Engineer: An aromatic ring in a loop catches my eye: a phenylalanine of our target, large ribosomal subunit protein uL5 from Methanoculleus marisnigri.

The target sequence is: MTAMKDIYIDKVVVHMGVGESGERLVKAEDLVKQITGQKPVRTIAKRTQPAFGIRKGAPIGCKVTLRRENAEKFITTALDIIERRLAPSQFDRTGNVSFGIEEHTDFPGMSYDPTIGIYGMDVNVVLEYKGARIARRSVERRKLPADQKVNKEEAIAFMCENYRVEV

The starting minibinder, 82 residues long, is: MIFEDELTEEQKKDFEEFAELLEEYLIKEGEPVANVQIRFSKKRKAAVFSVTDEDGEVLSYLEIKSYKEFKKKLKKIKEANQ

The predicted pose of the binder on its target:
């Protein structure tokens, strides 16, 4: 129990889903850069997904991976936008937290422009134990013991205690 | 257009079923799926499905703006999982 207090935010992944290349994708990239201060990379389908009409190499959107100070600044603002309320279902069994922001204009310094329109984004917060490095490569890559992964209850407690989230 | 508050219980079950089938399909295709999230965007009037791995990286993203279109995708994913 006392050993669980060494949880931290490893990264925050921000993804703006677009589903097409061209002007809309370029605008999404510009918006993500303005909001996060970091240049995004395009997300593309790594495999053909025929059930959805997605070909390998087709753009899905753009993303940025924020760490340390940049992650902290972003998540503080993003949580305020959603009024610091999350549902238990937004926490997964691996201790990750996911939520959506429906309008990019909710961020400071952003205003509505009818020629740009409204973009939503998905925020994925990855929690980790300090010192939990990675799967063993020389130990046959079995798996980390379950007690070395942040679980759902720990993730909820972390967000409530450190970010004043209401669940 | 999709409005969460206008969905019947049957329609809500269809969205849950789609999320399960999407996870299964992507795992079969070799993707390292850890989570599938469903959310409804009030402003875009759409259902959004976001699939992530254990590192929070997005593996797939779908925005579906009509229930008719959703039903077509549901049928296709059912066939793809046979």
């Amino acid at each position: 129990m006392t050993a669980m207090k060494d949880i931290y935010i490893d990264k925050v992944v921000v993804h703006m889903g677009v589903g097409e290349s061209g002007e809309r994708l370029v605008k999404a990239e510009d918006l993500v850069k303005q909001i996060t201060g970091q240049k995004p990379v395009r997300t593309i389908a790594k495999r053909t997904q025929p059930a959805f009409g997605i070909r390998k190499g087709a753009p899905i959107g753009c993303k940025v991976t924020l760490r340390r100070e940049n992650a902290e600044k972003f998540i503080t603002t993003a949580l305020d936008i959603i009024e610091r309320r999350l549902a238990p279902s937004q926490f997964d069994r691996t201790g990750n937290v996911s939520f959506g922001i429906e309008e990019h204009t909710d961020f400071p310094g952003m205003s509505y422009d009818p020629t740009i329109g409204i973009y939503g984004m998905d925020v994925n917060v990855v929690l980790e134990y300090k010192g939990a490095r990675i799967a063993r490569r020389s130990v046959e890559r079995r798996k980390l013991p379950a007690d070395q992964k942040v679980n759902k209850e720990e993730a909820i407690a972390f967000m409530c205690e450190n970010y004043r989230v209401e669940v | 257009m999709i409005f969460e508050d206008e969905l019947t219980e049957e329609q809500k079950k269809d969205f849950e079923e789609f999320a399960e089938l999407l996870e299964e399909y992507l795992i079969k295709e070799g993707e390292p799926v850890a989570n599938v999230q469903i959310r409804f965007s009030k402003k875009r009037k759409a259902a959004v499905f976001s699939v992530t791995d254990e590192d929070g990286e997005v593996l797939s993203y779908l925005e579906i703006k009509s229930y008719k279109e959703f039903k077509k995708k549901l049928k296709k994913i059912k066939e793809a999982n046979q």

Analyst: Every structure and outcome we discuss is computed, with no laboratory measurement behind it.

Engineer: Does mutating the binder with E29Q+Q37L reduce binding to the target?

Analyst: No, predicted binding stays about the same, so we keep the starting design. The first helix loses a charge and the first strand trades an amide for a hydrophobic side chain, but neither version can be placed reliably on the target.

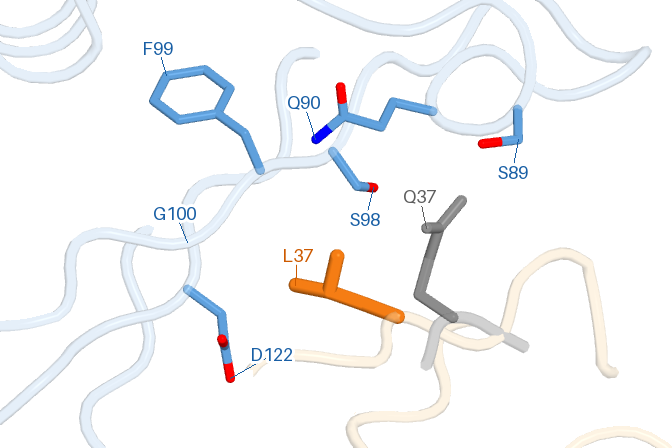
Q37L near target Ser98, Phe99 and Gly100, with the old side chain gray, the new one orange and target residues blue. These views use one predicted model apiece and draw its polar contacts as dashes; some don't hold up in repeat predictions, and the text doesn't count them.

Engineer: Does it bind better with R39Q+E57A?

Analyst: No, it is predicted to bind worse. The pair removes a positive charge from the first strand and a negative one from a loop. With the binding geometry still uncertain, no contact explains the decline.

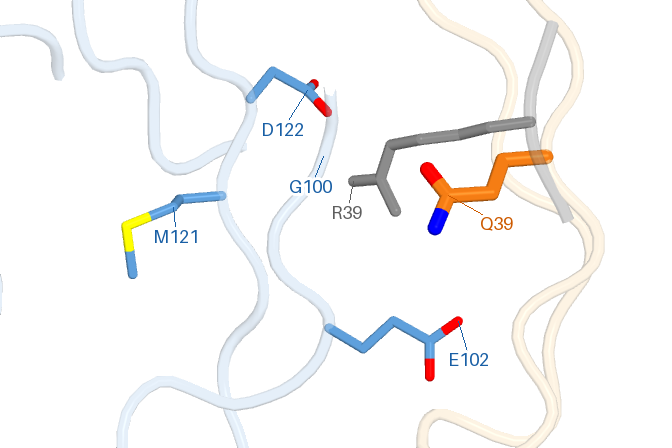
R39Q beside target Gly100, Glu102 and Asp122.

Engineer: If we swap in D55E, does the binder hold on any differently?

Analyst: Not really; the modelled hold is much as before, so we leave it out. This loop acid grows by a methylene group, and the binder still has no settled position.

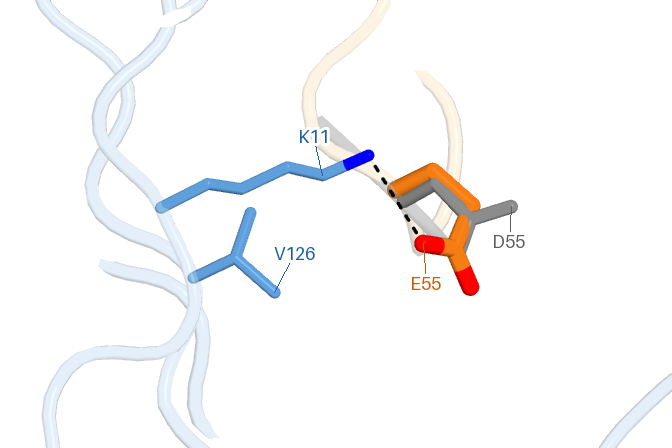
D55E with target Lys11 and Val126.

Engineer: How does V58T affect the thermodynamic favorability of binding?

Analyst: It goes up greatly in the prediction, and this becomes the working design. The binder now docks in a well-defined way, with its loop residue Thr58 against His15 on a target strand. Threonine keeps valine's branched shape but replaces a methyl with a hydroxyl, which may suit a polar neighbor. That contact alone hardly explains so large a gain.

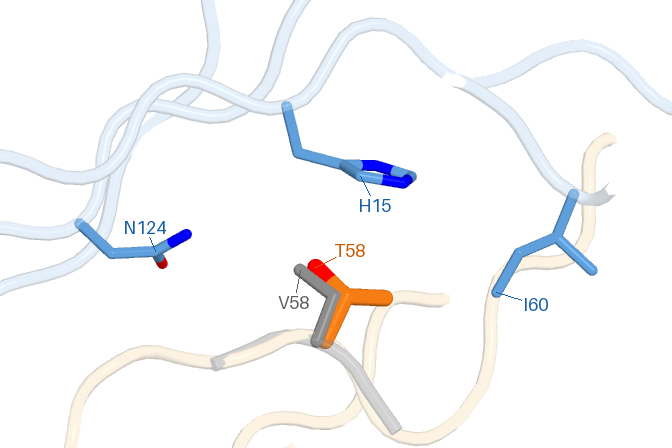
V58T among target His15, Ile60 and Asn124.

Engineer: Does S50N+S60P reduce binding?

Analyst: Yes, predicted binding falls sharply, and the docking becomes uncertain again. In the working design, Ser50 on the second strand hydrogen-bonds to target Asp122, and Ser60 on the third to target Gln49. Asparagine may be too bulky, and proline, lacking a backbone NH, may disrupt the strand. Either could be responsible.

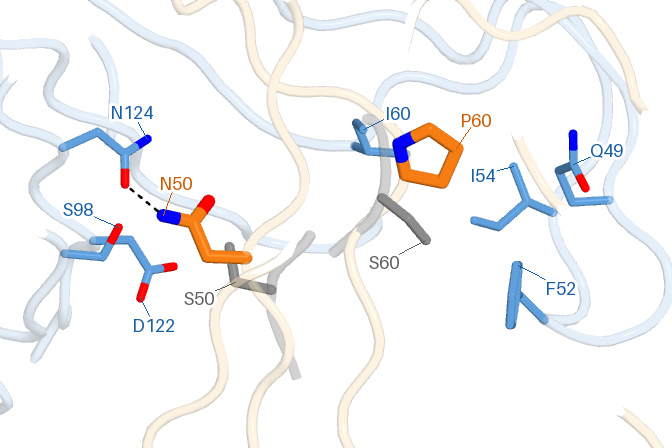
S50N+S60P with target Gln49, Phe52 and Asp122.

Engineer: Is binding better with S41A+R44E?

Analyst: No, it is computed to be worse. Binder Ser41, on the first strand, rests against target Glu102, while alanine makes no lasting contact. The binder's loop residue Arg44 forms a salt bridge with that glutamate, bonds to its backbone and lies against target Ile118. Glu44 pairs with target Arg24 instead, and binder Arg39 also loses its bridge to Glu102. I infer that the new pairing cannot repay the losses around this acid.

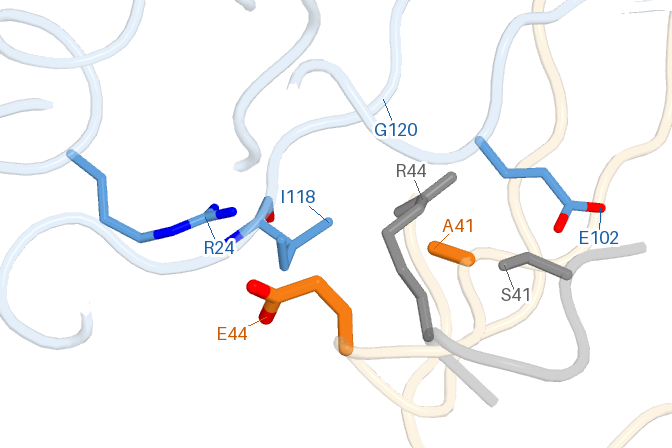
S41A+R44E near target Arg24, Glu102 and Ile118.

Engineer: With F3E+N35Q swapped in, does the hold change?

Analyst: Yes, the binder is predicted to lose hold. Its position 3, in a loop, has no stable target contact either way. On its first strand, Gln35 keeps asparagine's contacts with target Asp92 and Ser98 and adds a hydrogen bond to the backbone of target Ser89. Binder Glu57 also gains a salt bridge to target Lys11, so the contacts don't account for the loss.

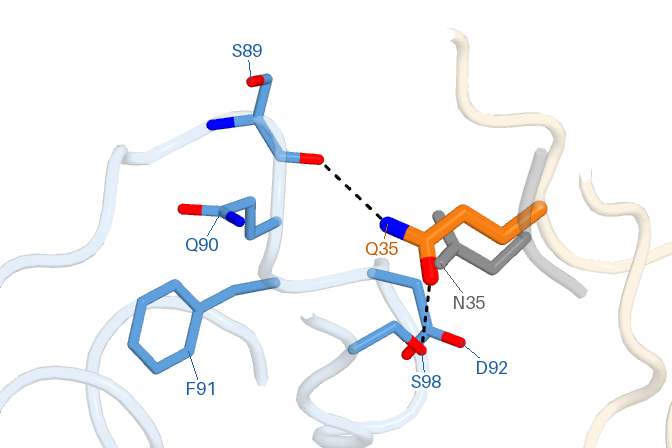
N35Q beside target Ser89, Asp92 and Ser98.

Engineer: What does T52A+I77V do to the favorability of binding?

Analyst: Predicted favorability goes up, and both mutations join the working design. On the binder's second strand, Thr52 grazes target Ser98 and Asn124, and alanine grazes only the latter. On its second helix, Ile77 meets target Ala51, whereas valine meets target Phe52, the ring you noticed. Binder Asn35 gains a hydrogen bond to target Asp92, though binder Arg44 loses its backbone bond to target Glu102. Hydrophobic packing on the ring may help, but neither mutation is tested alone.

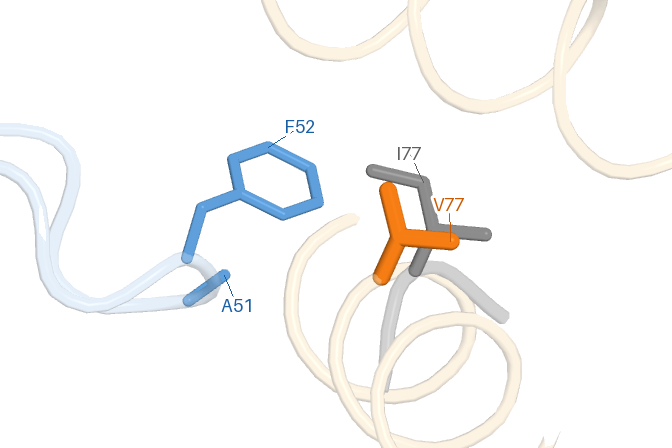
I77V next to target Ala51 and Phe52.

Engineer: Does S41H+R44S weaken binding?

Analyst: Yes, it is expected to weaken it greatly. Binder His41 sits more closely against target Glu102 than serine does, but Ser44 gives up arginine's salt bridge to that acid and its contact with target Ile118. Binder Asn35 also loses its bond to target Asp92. Both replacements of Arg44 accompany a decline, suggesting that a long cation suits this spot, although position 41 changes each time too.

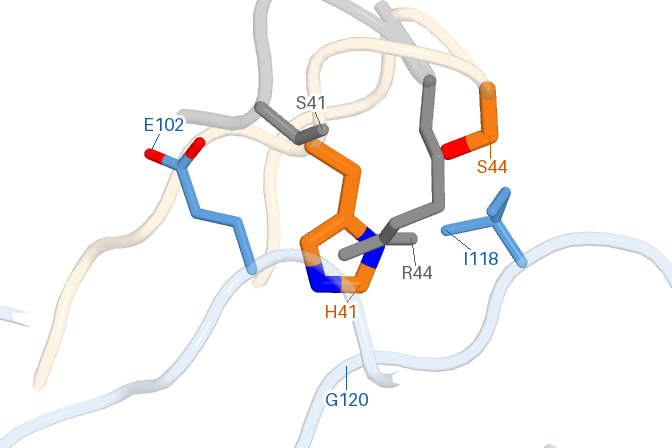
S41H+R44S with target Glu102, Ile118 and Gly120.

Engineer: Does the binder do better with N35S+L59H?

Analyst: No, modelled binding is much worse. Binder Ser35 still bonds to target Ser98 but loses target Asp92, perhaps because it is too short to span them. On the third strand, binder Leu59 brushes target Gln49 and Ile60, and histidine brushes only Ile60. The damage could come from either site.

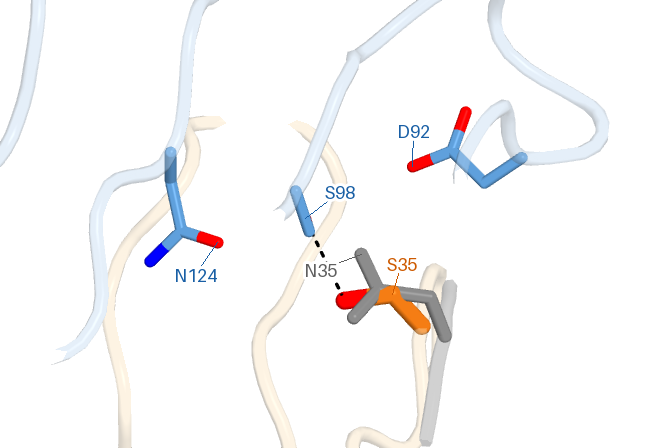
N35S near target Asp92, Ser98 and Asn124.

Engineer: If we swap in L26Y+S50A, does it hold on differently?

Analyst: Yes, it loses much of its predicted hold. Leu26, on the binder's first helix, lies against target Gln49, while the larger tyrosine only skims target Ile54. Binder Ala50 lacks the hydroxyl that bonds to target Asp122. Contacts from binder Glu31 to target Arg47 and binder Ser60 to target Gln49 also go, and a new salt bridge from binder Glu29 to that arginine apparently cannot compensate.

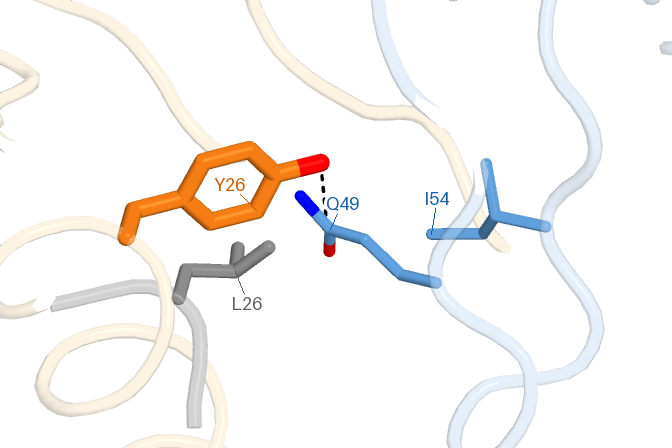
L26Y beside target Gln49 and Ile54.

Engineer: How is the favorability of binding affected by Q37H+E57Q?

Analyst: It drops steeply in the calculation. Like glutamine, binder His37 lies against target Ser98 and Phe99 and bonds to the backbone of target Gly100. It also bonds to target Asp122, which binder Ser50 lets go, possibly through competition. Meanwhile, binder Glu57's salt bridge to target Lys63 becomes a hydrogen bond from neutral glutamine, probably a weaker attraction.

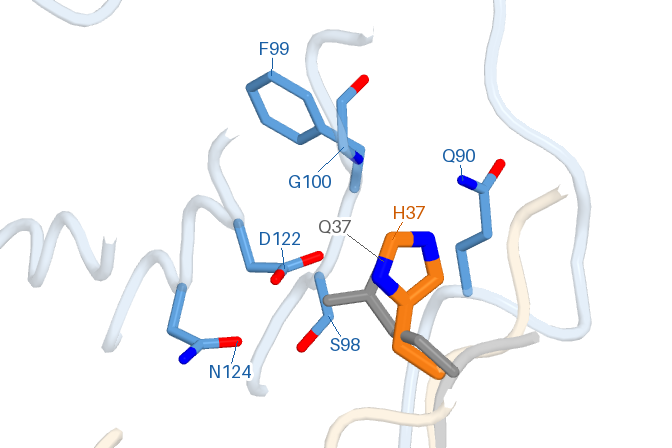
Q37H among target Ser98, Phe99, Gly100 and Asp122.

Engineer: Does F40V+E57N reduce binding?

Analyst: Yes, it reduces predicted binding. Binder Phe40, on the first strand, has only a glancing contact with target Glu102, and valine has none that persists. Binder Asn57 again leaves a hydrogen bond in place of the salt bridge to target Lys63. That points toward the charge mattering, though losing the binder's aromatic ring may also contribute.

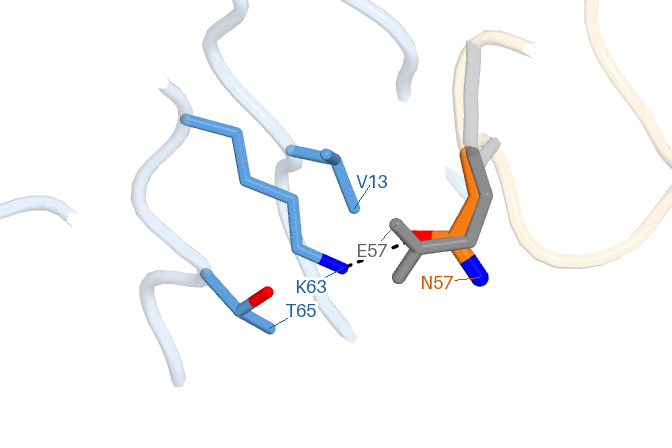
E57N with target Val13, Lys63 and Thr65.

Engineer: Does it bind better with E57P+L62Y?

Analyst: No, far worse by prediction, with no dependable placement on the target. Proline removes the acid facing target Lys63 and constrains the binder's loop. Binder Leu62, on the third strand, nestles against target Phe52, where a larger, more polar tyrosine may fit poorly. Both explanations rest on the old contacts alone.

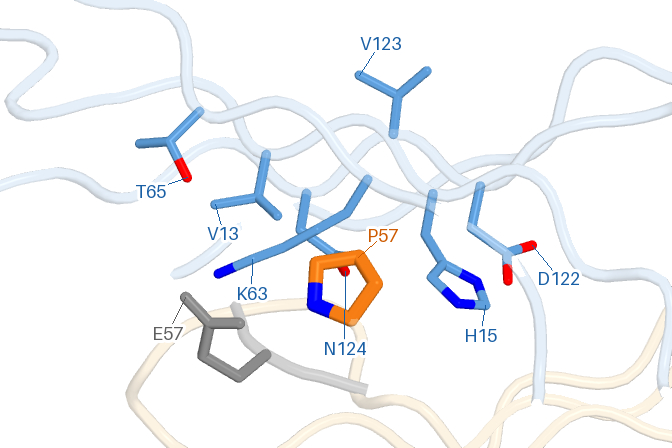
E57P overlaid on the working design's pose, near target His15, Lys63 and Thr65.

Engineer: If we put D55E into the current working design, is the hold any different?

Analyst: Not really; the computed hold is about the same, and Asp55 stays. Either acid forms a salt bridge with target Lys11. The longer one also approaches target Asp10, a repulsion that may offset new contacts from binder Leu62 to target Ile54 and binder Lys73 to the backbone of target Phe52.

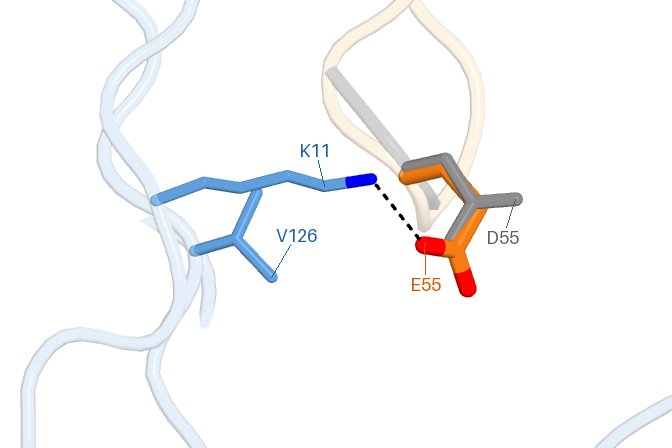
D55E beside target Lys11 and Val126.

Engineer: What happens to thermodynamic favorability with A34D+K43H?

Analyst: It is predicted to go down a long way. Ala34, on the binder's first strand, lightly meets target Asp92 and Thr94. Aspartate gains hydrogen bonds to target Thr94 and Asn96 but brings a negative charge close to Asp92. In the binder's loop, Lys43 pairs with target Glu103, whereas histidine rests on target Ile118. Binder Gln37 also loses target Phe99 and Gly100. Poorer charge matching plausibly outweighs the added bonds.

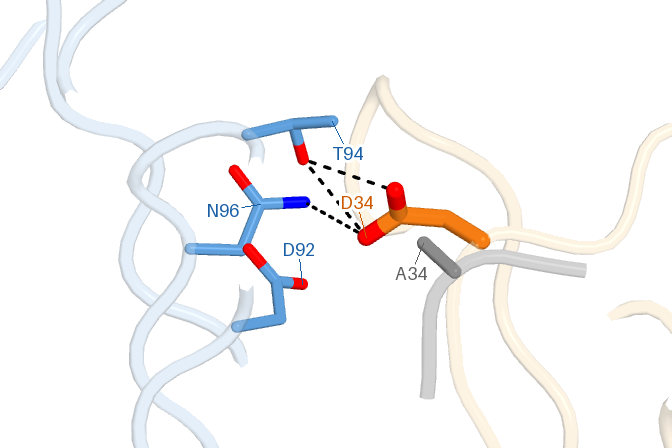
A34D near target Asp92, Thr94 and Asn96.

Engineer: Does E29Q+S60L reduce binding?

Analyst: No, it increases predicted binding, and both mutations are kept. Binder Gln29 retains the backbone hydrogen bond to target Arg47 and adds a bond to target Gln49. Binder Leu60 gives up serine's bond to Gln49 for light contact with it and with target Phe52 and Ile54. Binder Tyr25 now bonds to Gln49 too, binder Lys73 leans on Phe52, and binder Gln37 bonds to the backbone of target Phe99, although binder Glu54 loses its salt bridge to target Lys149. The target's glutamine seems to find new partners while its hydrophobic neighbors gain cover, but the credit belongs to the pair.

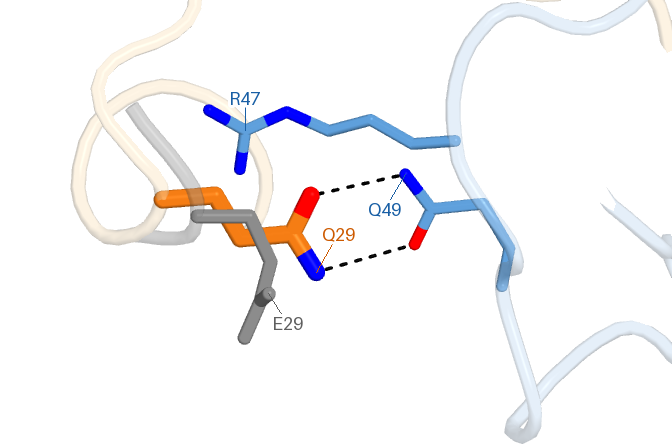
E29Q with target Arg47 and Gln49.

Engineer: Which design comes out best overall?

Analyst: The one carrying E29Q+T52A+V58T+S60L+I77V. It is predicted to bind far better than the start, with a confidently modelled interface.

Its sequence is: MIFEDELTEEQKKDFEEFAELLEEYLIKQGEPVANVQIRFSKKRKAAVFSVADEDGETLLYLEIKSYKEFKKKLKKVKEANQ

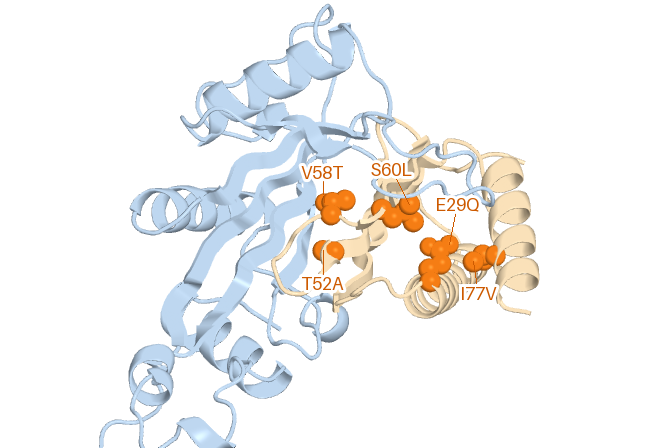
The final complex, with the target pale blue, the binder pale orange and side chains that differ from the start as orange spheres.

Engineer: So what does this target want from a binder?

Analyst: The predictions favor threonine at binder position 58, against target His15, the only gain traced to a single mutation. They also favor nonpolar cover for target Phe52, supplied by binder Phe18, Leu22, Tyr25, Leu62, Val77 and the long chain of Lys73. Nearby, binder Tyr25 and Gln29 offer hydrogen bonds to target Gln49.

Elsewhere they favor polar side chains of suitable length: binder Asn35 for target Asp92 and Ser98, binder Gln37 for the target backbone at Phe99 and Gly100, and binder Ser50 for target Asp122. Charges are complementary, with binder Glu31, Asp55 and Glu57 facing target Arg47, Lys11 and Lys63 respectively, and either acid serving at 55. Binder Arg39 pairs with target Glu102 and Asp122, and binder Lys43 with target Glu103. Keeping binder Arg44 also looks prudent, although in the final model it sits near target Arg24 without its earlier salt bridge.

On the binder, the predictions discourage neutralizing Glu57, putting an acid at 34, resizing 35 or 50, and introducing proline at 57 or 60 or tyrosine at 26 or 62. Those warnings all come from paired mutations, so each remains an inference.